# Design review: a minibinder for L-2,4-diaminobutyric acid acetyltransferase

The starting design is a helical minibinder of 94 residues. It sets its second, third and fourth helices against a helix and neighbouring strands of its target, L-2,4-diaminobutyric acid acetyltransferase from Oceanobacillus iheyensis. All structures and outcomes here are computed predictions, untested by experiment.

Target sequence: MAEKLKVDTDEYYFRRPTKEDGGPVWELVREIGNLDLNSSYSYVLWCEVFAESSIVVEHKETQQIVGFISGFMHPEKEDTLFIWQVAVSSTQRGKGLATKMLLQLLEWNESVNFIEATVAPSNKPSNYLFLGLARKIHTNWKISDYFKTDHFPAKDEEHEEELLFRIGPMRKNKNKRMI

Starting binder sequence: MTERERMYERLQEKLPKFKQVLEEVKTGDASVVEEALDKLFPLLYDEYVQDVLFDAPDAFDALLEVFETGDHEKAIAASELTIKRVKEFIARLQ

This is the structural model for those sequences.
Amino acid sequence: MAEKLKVDTDEYYFRRPTKEDGGPVWELVREIGNLDLNSSYSYVLWCEVFAESSIVVEHKETQQIVGFISGFMHPEKEDTLFIWQVAVSSTQRGKGLATKMLLQLLEWNESVNFIEATVAPSNKPSNYLFLGLARKIHTNWKISDYFKTDHFPAKDEEHEEELLFRIGPMRKNKNKRMI
Amino acid sequence: MTERERMYERLQEKLPKFKQVLEEVKTGDASVVEEALDKLFPLLYDEYVQDVLFDAPDAFDALLEVFETGDHEKAIAASELTIKRVKEFIARLQ
């Protein structure tokens, strides 16, 4: 059964990150264990420089960071928010936090009309997240080839291709293909 | 070849693959659902299948629920509904 209301905002603060969140975010990603762990510097930088296109979730009772999305406004697509990493603490799964974070980013960034992300076919949680977002908004979605295996170093033979998910429009009439 | 003709041919190629997934789910037990979904996901990457599902929110909802729950009976129902919507879409192309 799909849980329509998975997030209880009474438990969480959803806020933009600050540079002080970089360490906690790095720890969150490390503890999850199945995401690429970037340098701690990269999380500090991202939380400072791209705060407006990113989000953290703070658990009210513990004050720990339990959710994070790193995003940026696409430099060539003015209305497009690109999502790089989505992290939710294993202790907070099943509560819809990833979806809530995406929706909050959209609410904070009224100029955003499309969300893009790259998703490996084997990454089922991310596939479900972005398809679920498209369905929740009842909007168009497009999945297309993007990063091929041969774009990655030859020594990284296990790196899967990454497909581009493009979700939108967020606030306008949906376009349907004519038959 | 027109776009309409390409849609028709492509969806006709995909339809047996959807039916194979349904048959696997129907004839297996609950343990086969994840394997069947792994075969189903690549079908969703086809641009014309995406068009079918955009036009059929009930089928899309049903598939998403199966992805979230792994429920065997719902997987059968979602597969049957998706096949029905693919066939209806194909019929409109004729």
């Amino acid at each position: 059964m799909a849980e329509k209301l998975k997030v209880d905002t009474d438990e969480y603060y959803f806020r933009r990150p600050t540079k002080e969140d970089g360490g906690p975010v790095w720890e969150l990603v490390r503890e999850i264990g199945n995401l690429d762990l970037n340098s701690s510097y990269s999380y500090v930088l991202w939380c400072e420089v791209f705060a407006e296109s990113s989000i953290v979730v703070e658990h009210k009772e513990t004050q720990q960071i339990v959710g994070f999305i790193s995003g940026f406004m696409h430099p060539e697509k003015e209305d497009t928010l690109f999502i790089w990493q989505v992290a939710v603490s294993s202790t907070q799964r099943g509560k819809g936090l990833a979806t809530k974070m995406l929706l909050q980013l959209l609410e904070w960034n009224e100029s955003v009309n499309f969300i893009e992300a790259t998703v490996a076919p084997s990454n089922k949680p991310s596939n479900y997240l972005f398809l679920g977002l498209a369905r929740k908004i009842h909007t168009n979605w497009k999945i297309s080839d993007y990063f091929k295996t041969d774009h990655f170093p030859a020594k990284d033979e296990e790196h899967e291709e990454e497909l581009l998910f493009r979700i939108g429009p967020m606030r306008k009439n949906k376009n349907k293909r004519m038959i | 070849m027109t776009e309409r003709e390409r849609m028709y041919e492509r969806l006709q190629e995909k339809l047996p693959k959807f039916k194979q997934v349904l048959e696997e789910v129907k004839t297996g037990d609950a343990s086969v659902v994840e394997e069947a979904l792994d075969k189903l996901f690549p079908l969703l990457y086809d641009e014309y299948v995406q068009d079918v599902l955009f036009d059929a929110p009930d089928a899309f909802d049903a598939l998403l629920e199966v992805f979230e729950t792994g429920d065997h009976e719902k997987a059968i129902a979602a597969s049957e509904l998706t096949i029905k919507r693919v066939k209806e879409f194909i019929a409109r192309l004729q």

On binder helix 2, Asp38, Phe41 and Tyr45 cover a patch around target Lys124 and Asn127. On helix 3, Gln50, Leu53 and Phe54 follow the target from Thr139 to Ile143. On helix 4, Phe60, Asp61 and Leu64 face target Leu131 and Arg135. Each variant is made from the best design so far, called the template, and compared with it.

## D61Y

With D61Y, in helix 4, predicted affinity is neither gained nor lost. Binder Asp61 lies against target Arg135 and forms a salt bridge with it. Tyrosine keeps the packing but gives up the charge pair, which suggests that this bridge is dispensable. The template keeps Asp61.

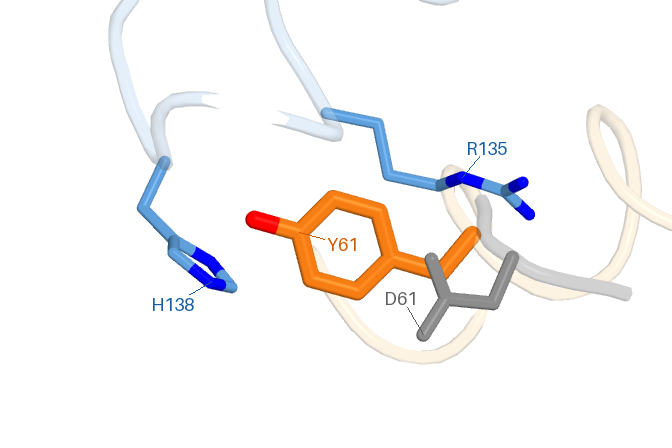
D61Y beside target Arg135 and His138, with the old side chain gray, the new one orange and target residues blue. In every panel, a dashed line is a polar contact in that particular model; the text goes by what most predictions agree on, which may be fewer bonds.

## R4W

R4W, in helix 1, brings no predicted change from the template. Neither arginine nor tryptophan holds a lasting contact with the target, so the large ring has no evident partner. Binder Phe60 loses its contact with target Leu131 at no apparent cost, and Arg4 stays.

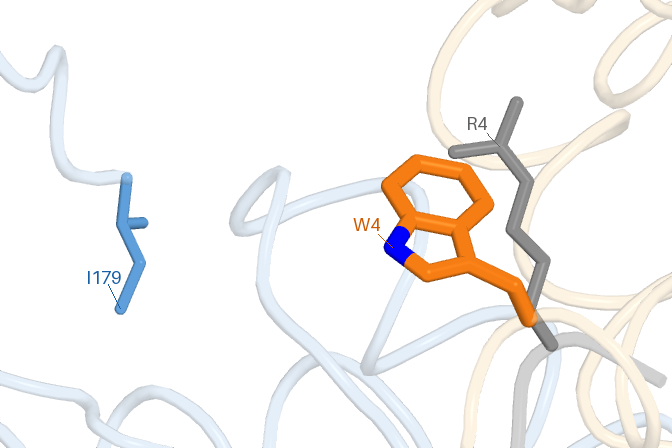
R4W on the binder, shown with target Ile179.

## F60M

The mutation F60M, in helix 4, leaves the modelled hold neither tighter nor looser. The binder shifts, but methionine meets the same target residues as phenylalanine: Leu131, Arg135 and Trp141. A flexible hydrophobic chain can apparently stand in for the ring, though it is not adopted.

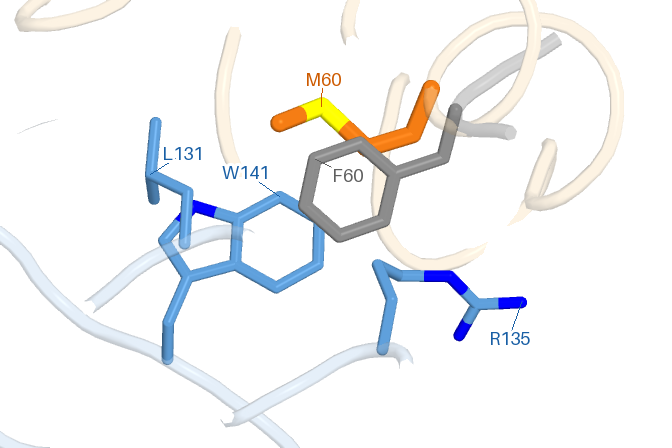
F60M among target Leu131, Arg135 and Trp141.

## Q50L

For Q50L, in helix 3, predicted affinity is compromised. Binder Gln50 rests on target Trp141 and hydrogen-bonds to the backbone of target Ile143. Leucine has no polar group to make that bond, a plausible cause of the loss. The variant cannot be placed reliably on the target, so its own contacts are unknown. Gln50 is retained.

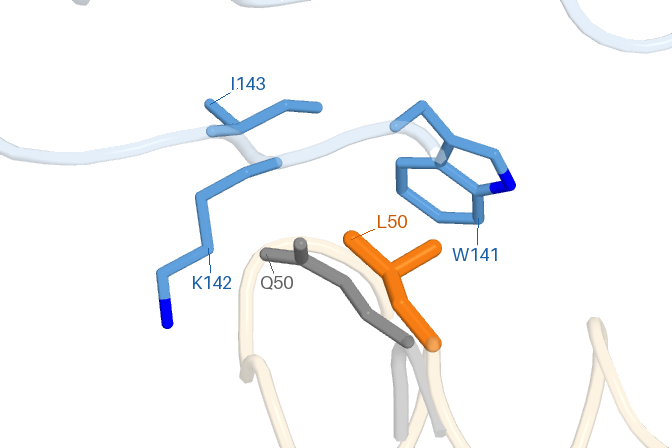
Q50L laid onto the template's pose, beside target Trp141, Lys142 and Ile143.

## F89I

After F89I, in helix 5, computed affinity stays about where it was. Neither side chain engages the target steadily. Elsewhere, binder Leu44 gains a backbone hydrogen bond with target Trp141 and binder Leu64 reaches target Gly132, while binder Phe60 leaves target Leu131. These changes bring no net benefit, and the template stands.

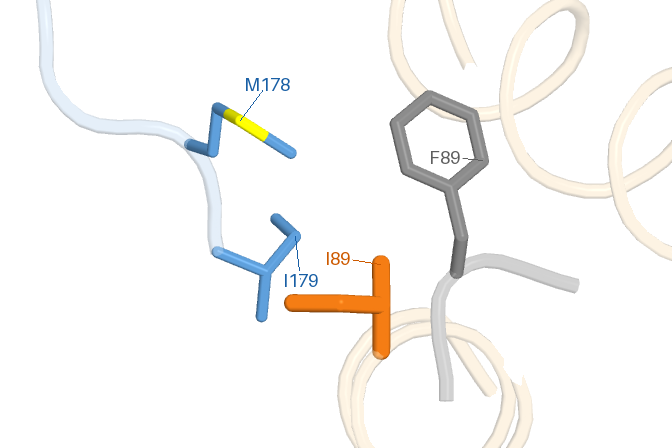
F89I on the binder, shown with target Met178 and Ile179.

## L53V

L53V, in helix 3, is a predicted regression from the template. Binder Leu53 lies against target Trp141. Valine is shorter and branches nearer the backbone, so it may fall short of the ring, and it also suits a helix less well. The variant's placement is too uncertain to confirm either idea. Leu53 stays.

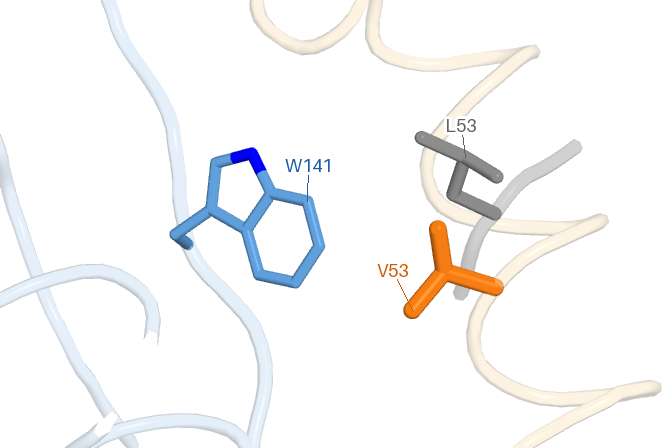
L53V next to target Trp141.

## T69I

Making T69I, in helix 4, has no clear effect on the expected grip. The position has no consistent target partner with either residue, so the added hydrophobic surface seems to go unused. Binder Leu64 picks up target Gly132, but the mutation is left behind.

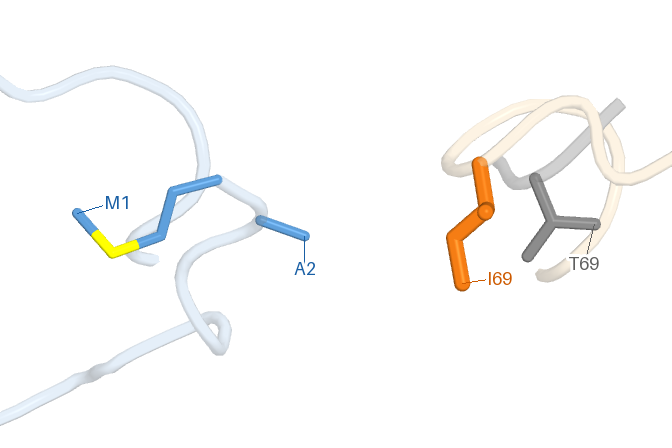
T69I on the binder, shown with target Met1 and Ala2.

## Y45T

Predicted affinity for Y45T, in helix 2, is essentially unaltered. Binder Tyr45 hydrogen-bonds to target Asn127 and touches Ile143 and Leu163, whereas the much smaller threonine keeps only Ile143. The binder resettles, bringing its Phe41, Leu44 and Leu64 against target Phe165, Leu131 and Gly132, respectively. That new packing may offset what is lost. Tyr45 remains in the template.

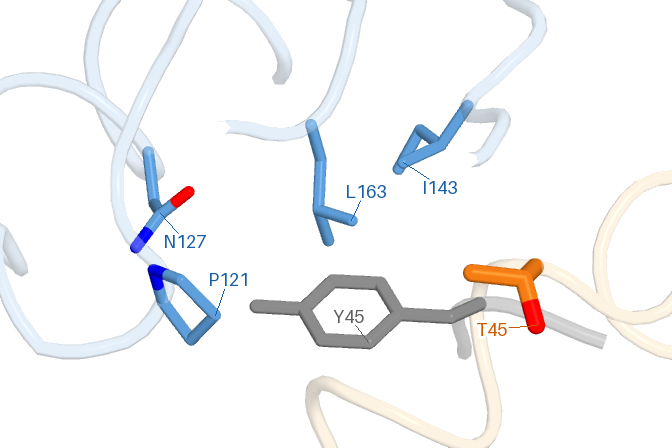
Y45T with target Pro121, Asn127, Ile143 and Leu163.

## F41L

As a result of F41L, in helix 2, predicted affinity rises sharply. Binder Phe41 sits against target Lys124 and Asn127, while leucine sits against Asn127 and Tyr128. Nearby, binder Leu44 gains packing with target Leu131 and a backbone hydrogen bond with target Trp141, and binder Tyr45 adds packing with target Asn127.

A likely reading is that the rigid ring is too bulky here, and that leucine lets helix 2 seat better while still offering a hydrophobic surface. F41L is carried forward.

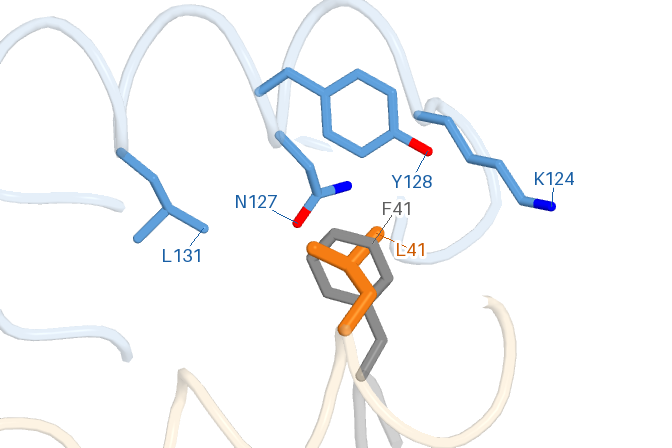
F41L facing target Lys124, Asn127, Tyr128 and Leu131.

## F54N

F54N, in helix 3, is a predicted improvement on the template. In that template, binder Phe54 leans on target His138 and Thr139. Asparagine instead lies against target Asn140 and hydrogen-bonds to both the backbone and the side chain of Trp141. An amide can donate and accept hydrogen bonds, which probably suits this strand better than a nonpolar ring.

The pose also moves. Binder Leu44 trades its target Leu131 contact and backbone bond for packing on Trp141, binder Tyr45 transfers packing from target Asn127 to Pro121, and binder Gln50 reaches target Lys142. The template now carries F41L and F54N.

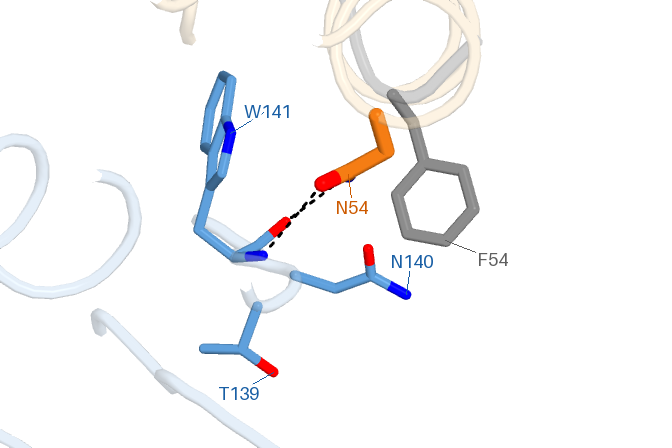
F54N near target Thr139, Asn140 and Trp141, with the old binder laid onto the new pose.

## T82I

With the change T82I, in helix 5, the computed hold is about the same. Neither residue makes a persistent target contact. Binder Leu41 loses touch with target Lys124 and Tyr128, suggesting that those particular contacts are not essential. The template keeps Thr82.

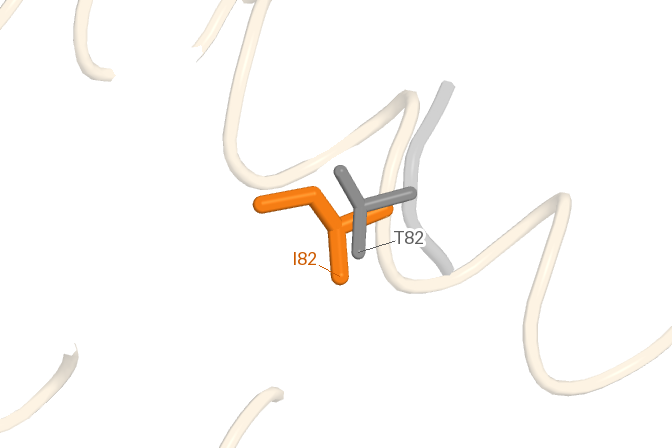
T82I on the binder, with no target residue near enough to draw.

## L53K

For L53K, in helix 3, expected affinity is effectively unchanged. Lysine preserves leucine's packing against target Trp141 and adds hydrogen bonds to target Asn140 and the Trp141 backbone. However, binder Asn54 loses its own contacts with Asn140 and that backbone, so the neighbours may simply be trading roles. New contacts from binder Asp38 and Glu65 bring no net gain either.

Taken with L53V, this suggests that position 53 needs enough length to reach the tryptophan. Leucine is kept.

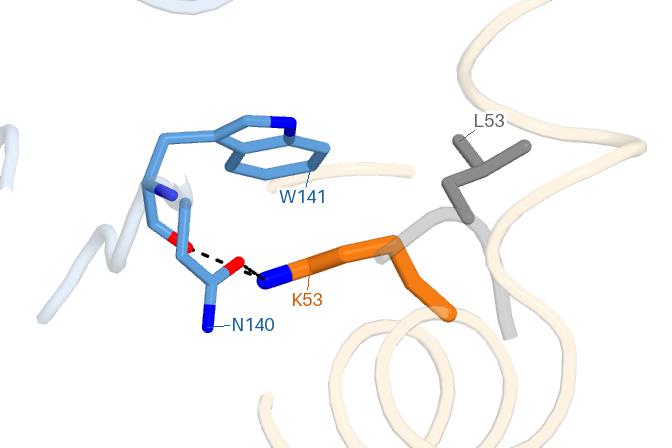
L53K beside target Asn140 and Trp141.

## N54H

As a result of N54H, predicted affinity falls. Histidine on helix 3 still hydrogen-bonds to the backbone of target Trp141, touches that residue and bonds to Asn140, but it lacks asparagine's bond to the Trp141 side chain. Binder Leu41, Leu44 and Gln50 also lose packing, perhaps because the larger ring disturbs the fit. Asn54 stays.

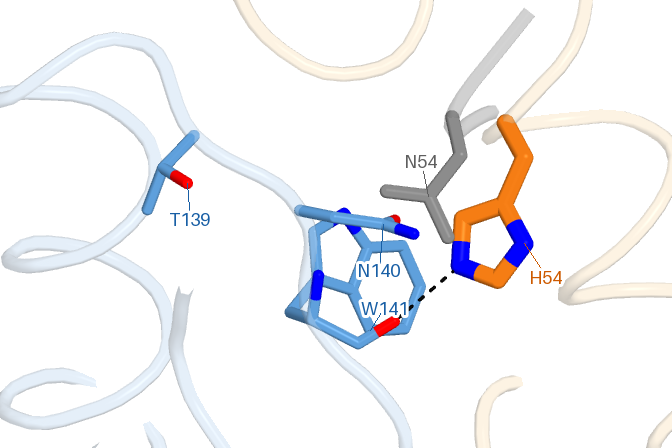
N54H with target Thr139, Asn140 and Trp141.

## N54Q

N54Q is a step back from the template in modelled binding. Glutamine offers the same amide on a chain one carbon longer. Like histidine, it keeps the bond to the backbone of target Trp141 but loses the one to its side chain, and binder Leu44 and Gln50 again part from target Trp141 and Lys142. Asparagine's exact reach appears to matter, and it is retained.

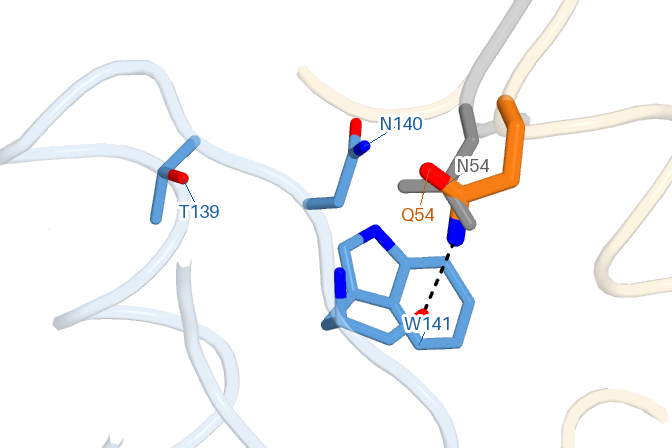
N54Q alongside target Thr139, Asn140 and Trp141.

## L41T

The mutation L41T, in helix 2, loosens the predicted hold. In the current template, binder Leu41 spans target Lys124, Asn127 and Tyr128. Threonine only grazes Lys124, and binder Leu44 comes away from target Trp141. If phenylalanine is too bulky for this site, threonine seems too short and polar to fill it. Leu41 remains.

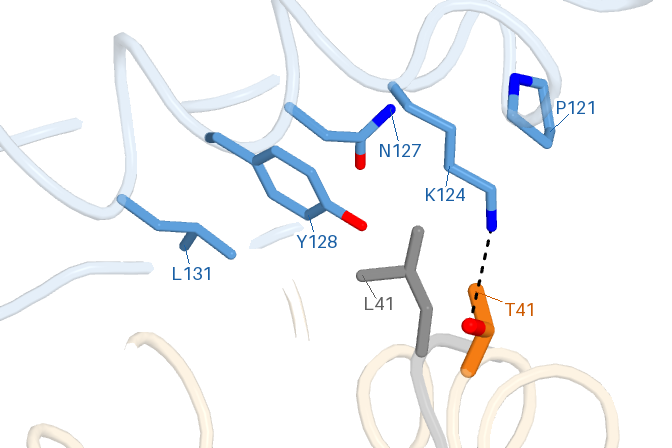
L41T opposite target Pro121, Lys124, Asn127, Tyr128 and Leu131.

## L64V

Predicted affinity for L64V, in helix 4, is improved. Valine touches target Leu131 and Arg135 just as leucine does, and the only other change is that binder Leu41 leaves target Tyr128. The contacts do not explain the gain, although a shorter side chain might fit more easily against the target helix. L64V joins the template.

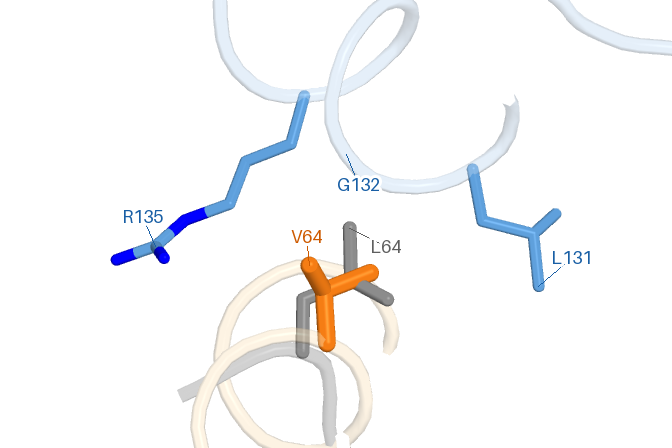
L64V near target Leu131, Gly132 and Arg135.

## D38L

With D38L, in helix 2, computed affinity shows neither gain nor loss. Binder Asp38 forms a salt bridge with target Lys124, and leucine replaces it with packing against the same residue. Lysine has a hydrocarbon stem as well as a charged tip, which may be why either partner serves. Asp38 is kept.

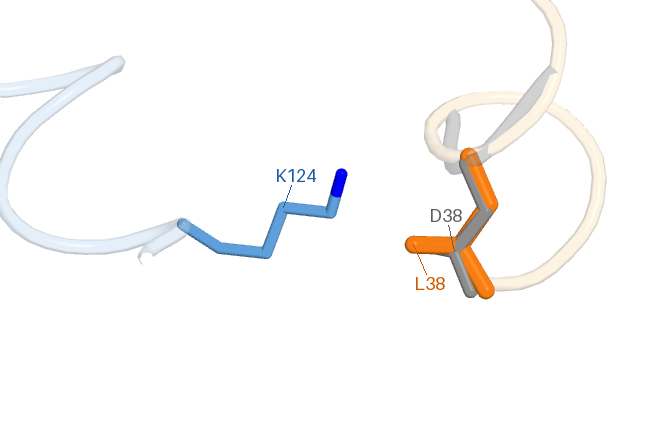
D38L beside target Lys124.

## The final design: F41L, F54N and L64V

The best design overall carries F41L, F54N and L64V. It is predicted to bind far better than the start, and its interface is modelled with confidence.

Final binder sequence: MTERERMYERLQEKLPKFKQVLEEVKTGDASVVEEALDKLLPLLYDEYVQDVLNDAPDAFDALVEVFETGDHEKAIAASELTIKRVKEFIARLQ

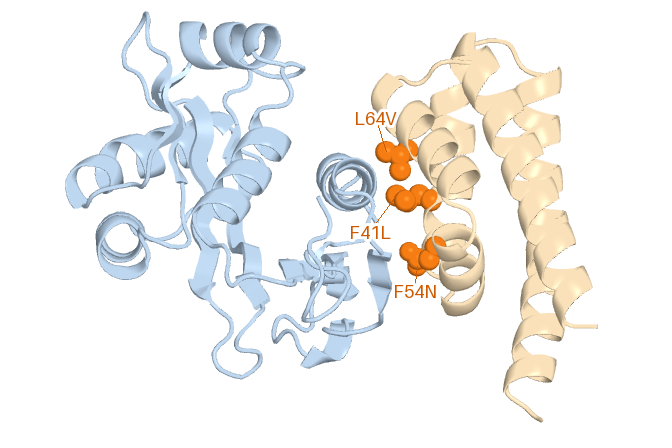
The whole final complex, with the target pale blue, the binder pale orange and the side chains that differ from the start as orange spheres.

## What this target wants from a binder

The predictions favor a binder that surrounds target Trp141, here with Leu44, Gln50, Leu53, Asn54 and Phe60, and offers its strand well-placed hydrogen bonds. That means glutamine at binder position 50 for the backbone of target Ile143, asparagine at 54 for Trp141, and a side chain with the reach of leucine or lysine at 53.

Against the target helix, they favor modestly sized hydrophobic residues: leucine at binder position 41, beside target Asn127, and valine at 64, beside target Leu131 and Arg135. Binder Phe67 and Glu68 also meet this helix, through packing and a salt bridge, but no variant tests them. Binder positions 38, 45, 60 and 61 each tolerate the one substitution tried, and extra hydrophobicity outside the interface brings no predicted benefit.

The choices to avoid, on these predictions, are leucine at 50, valine at 53, the larger phenylalanine, histidine or glutamine at 54, and either bulky phenylalanine or small, polar threonine at 41.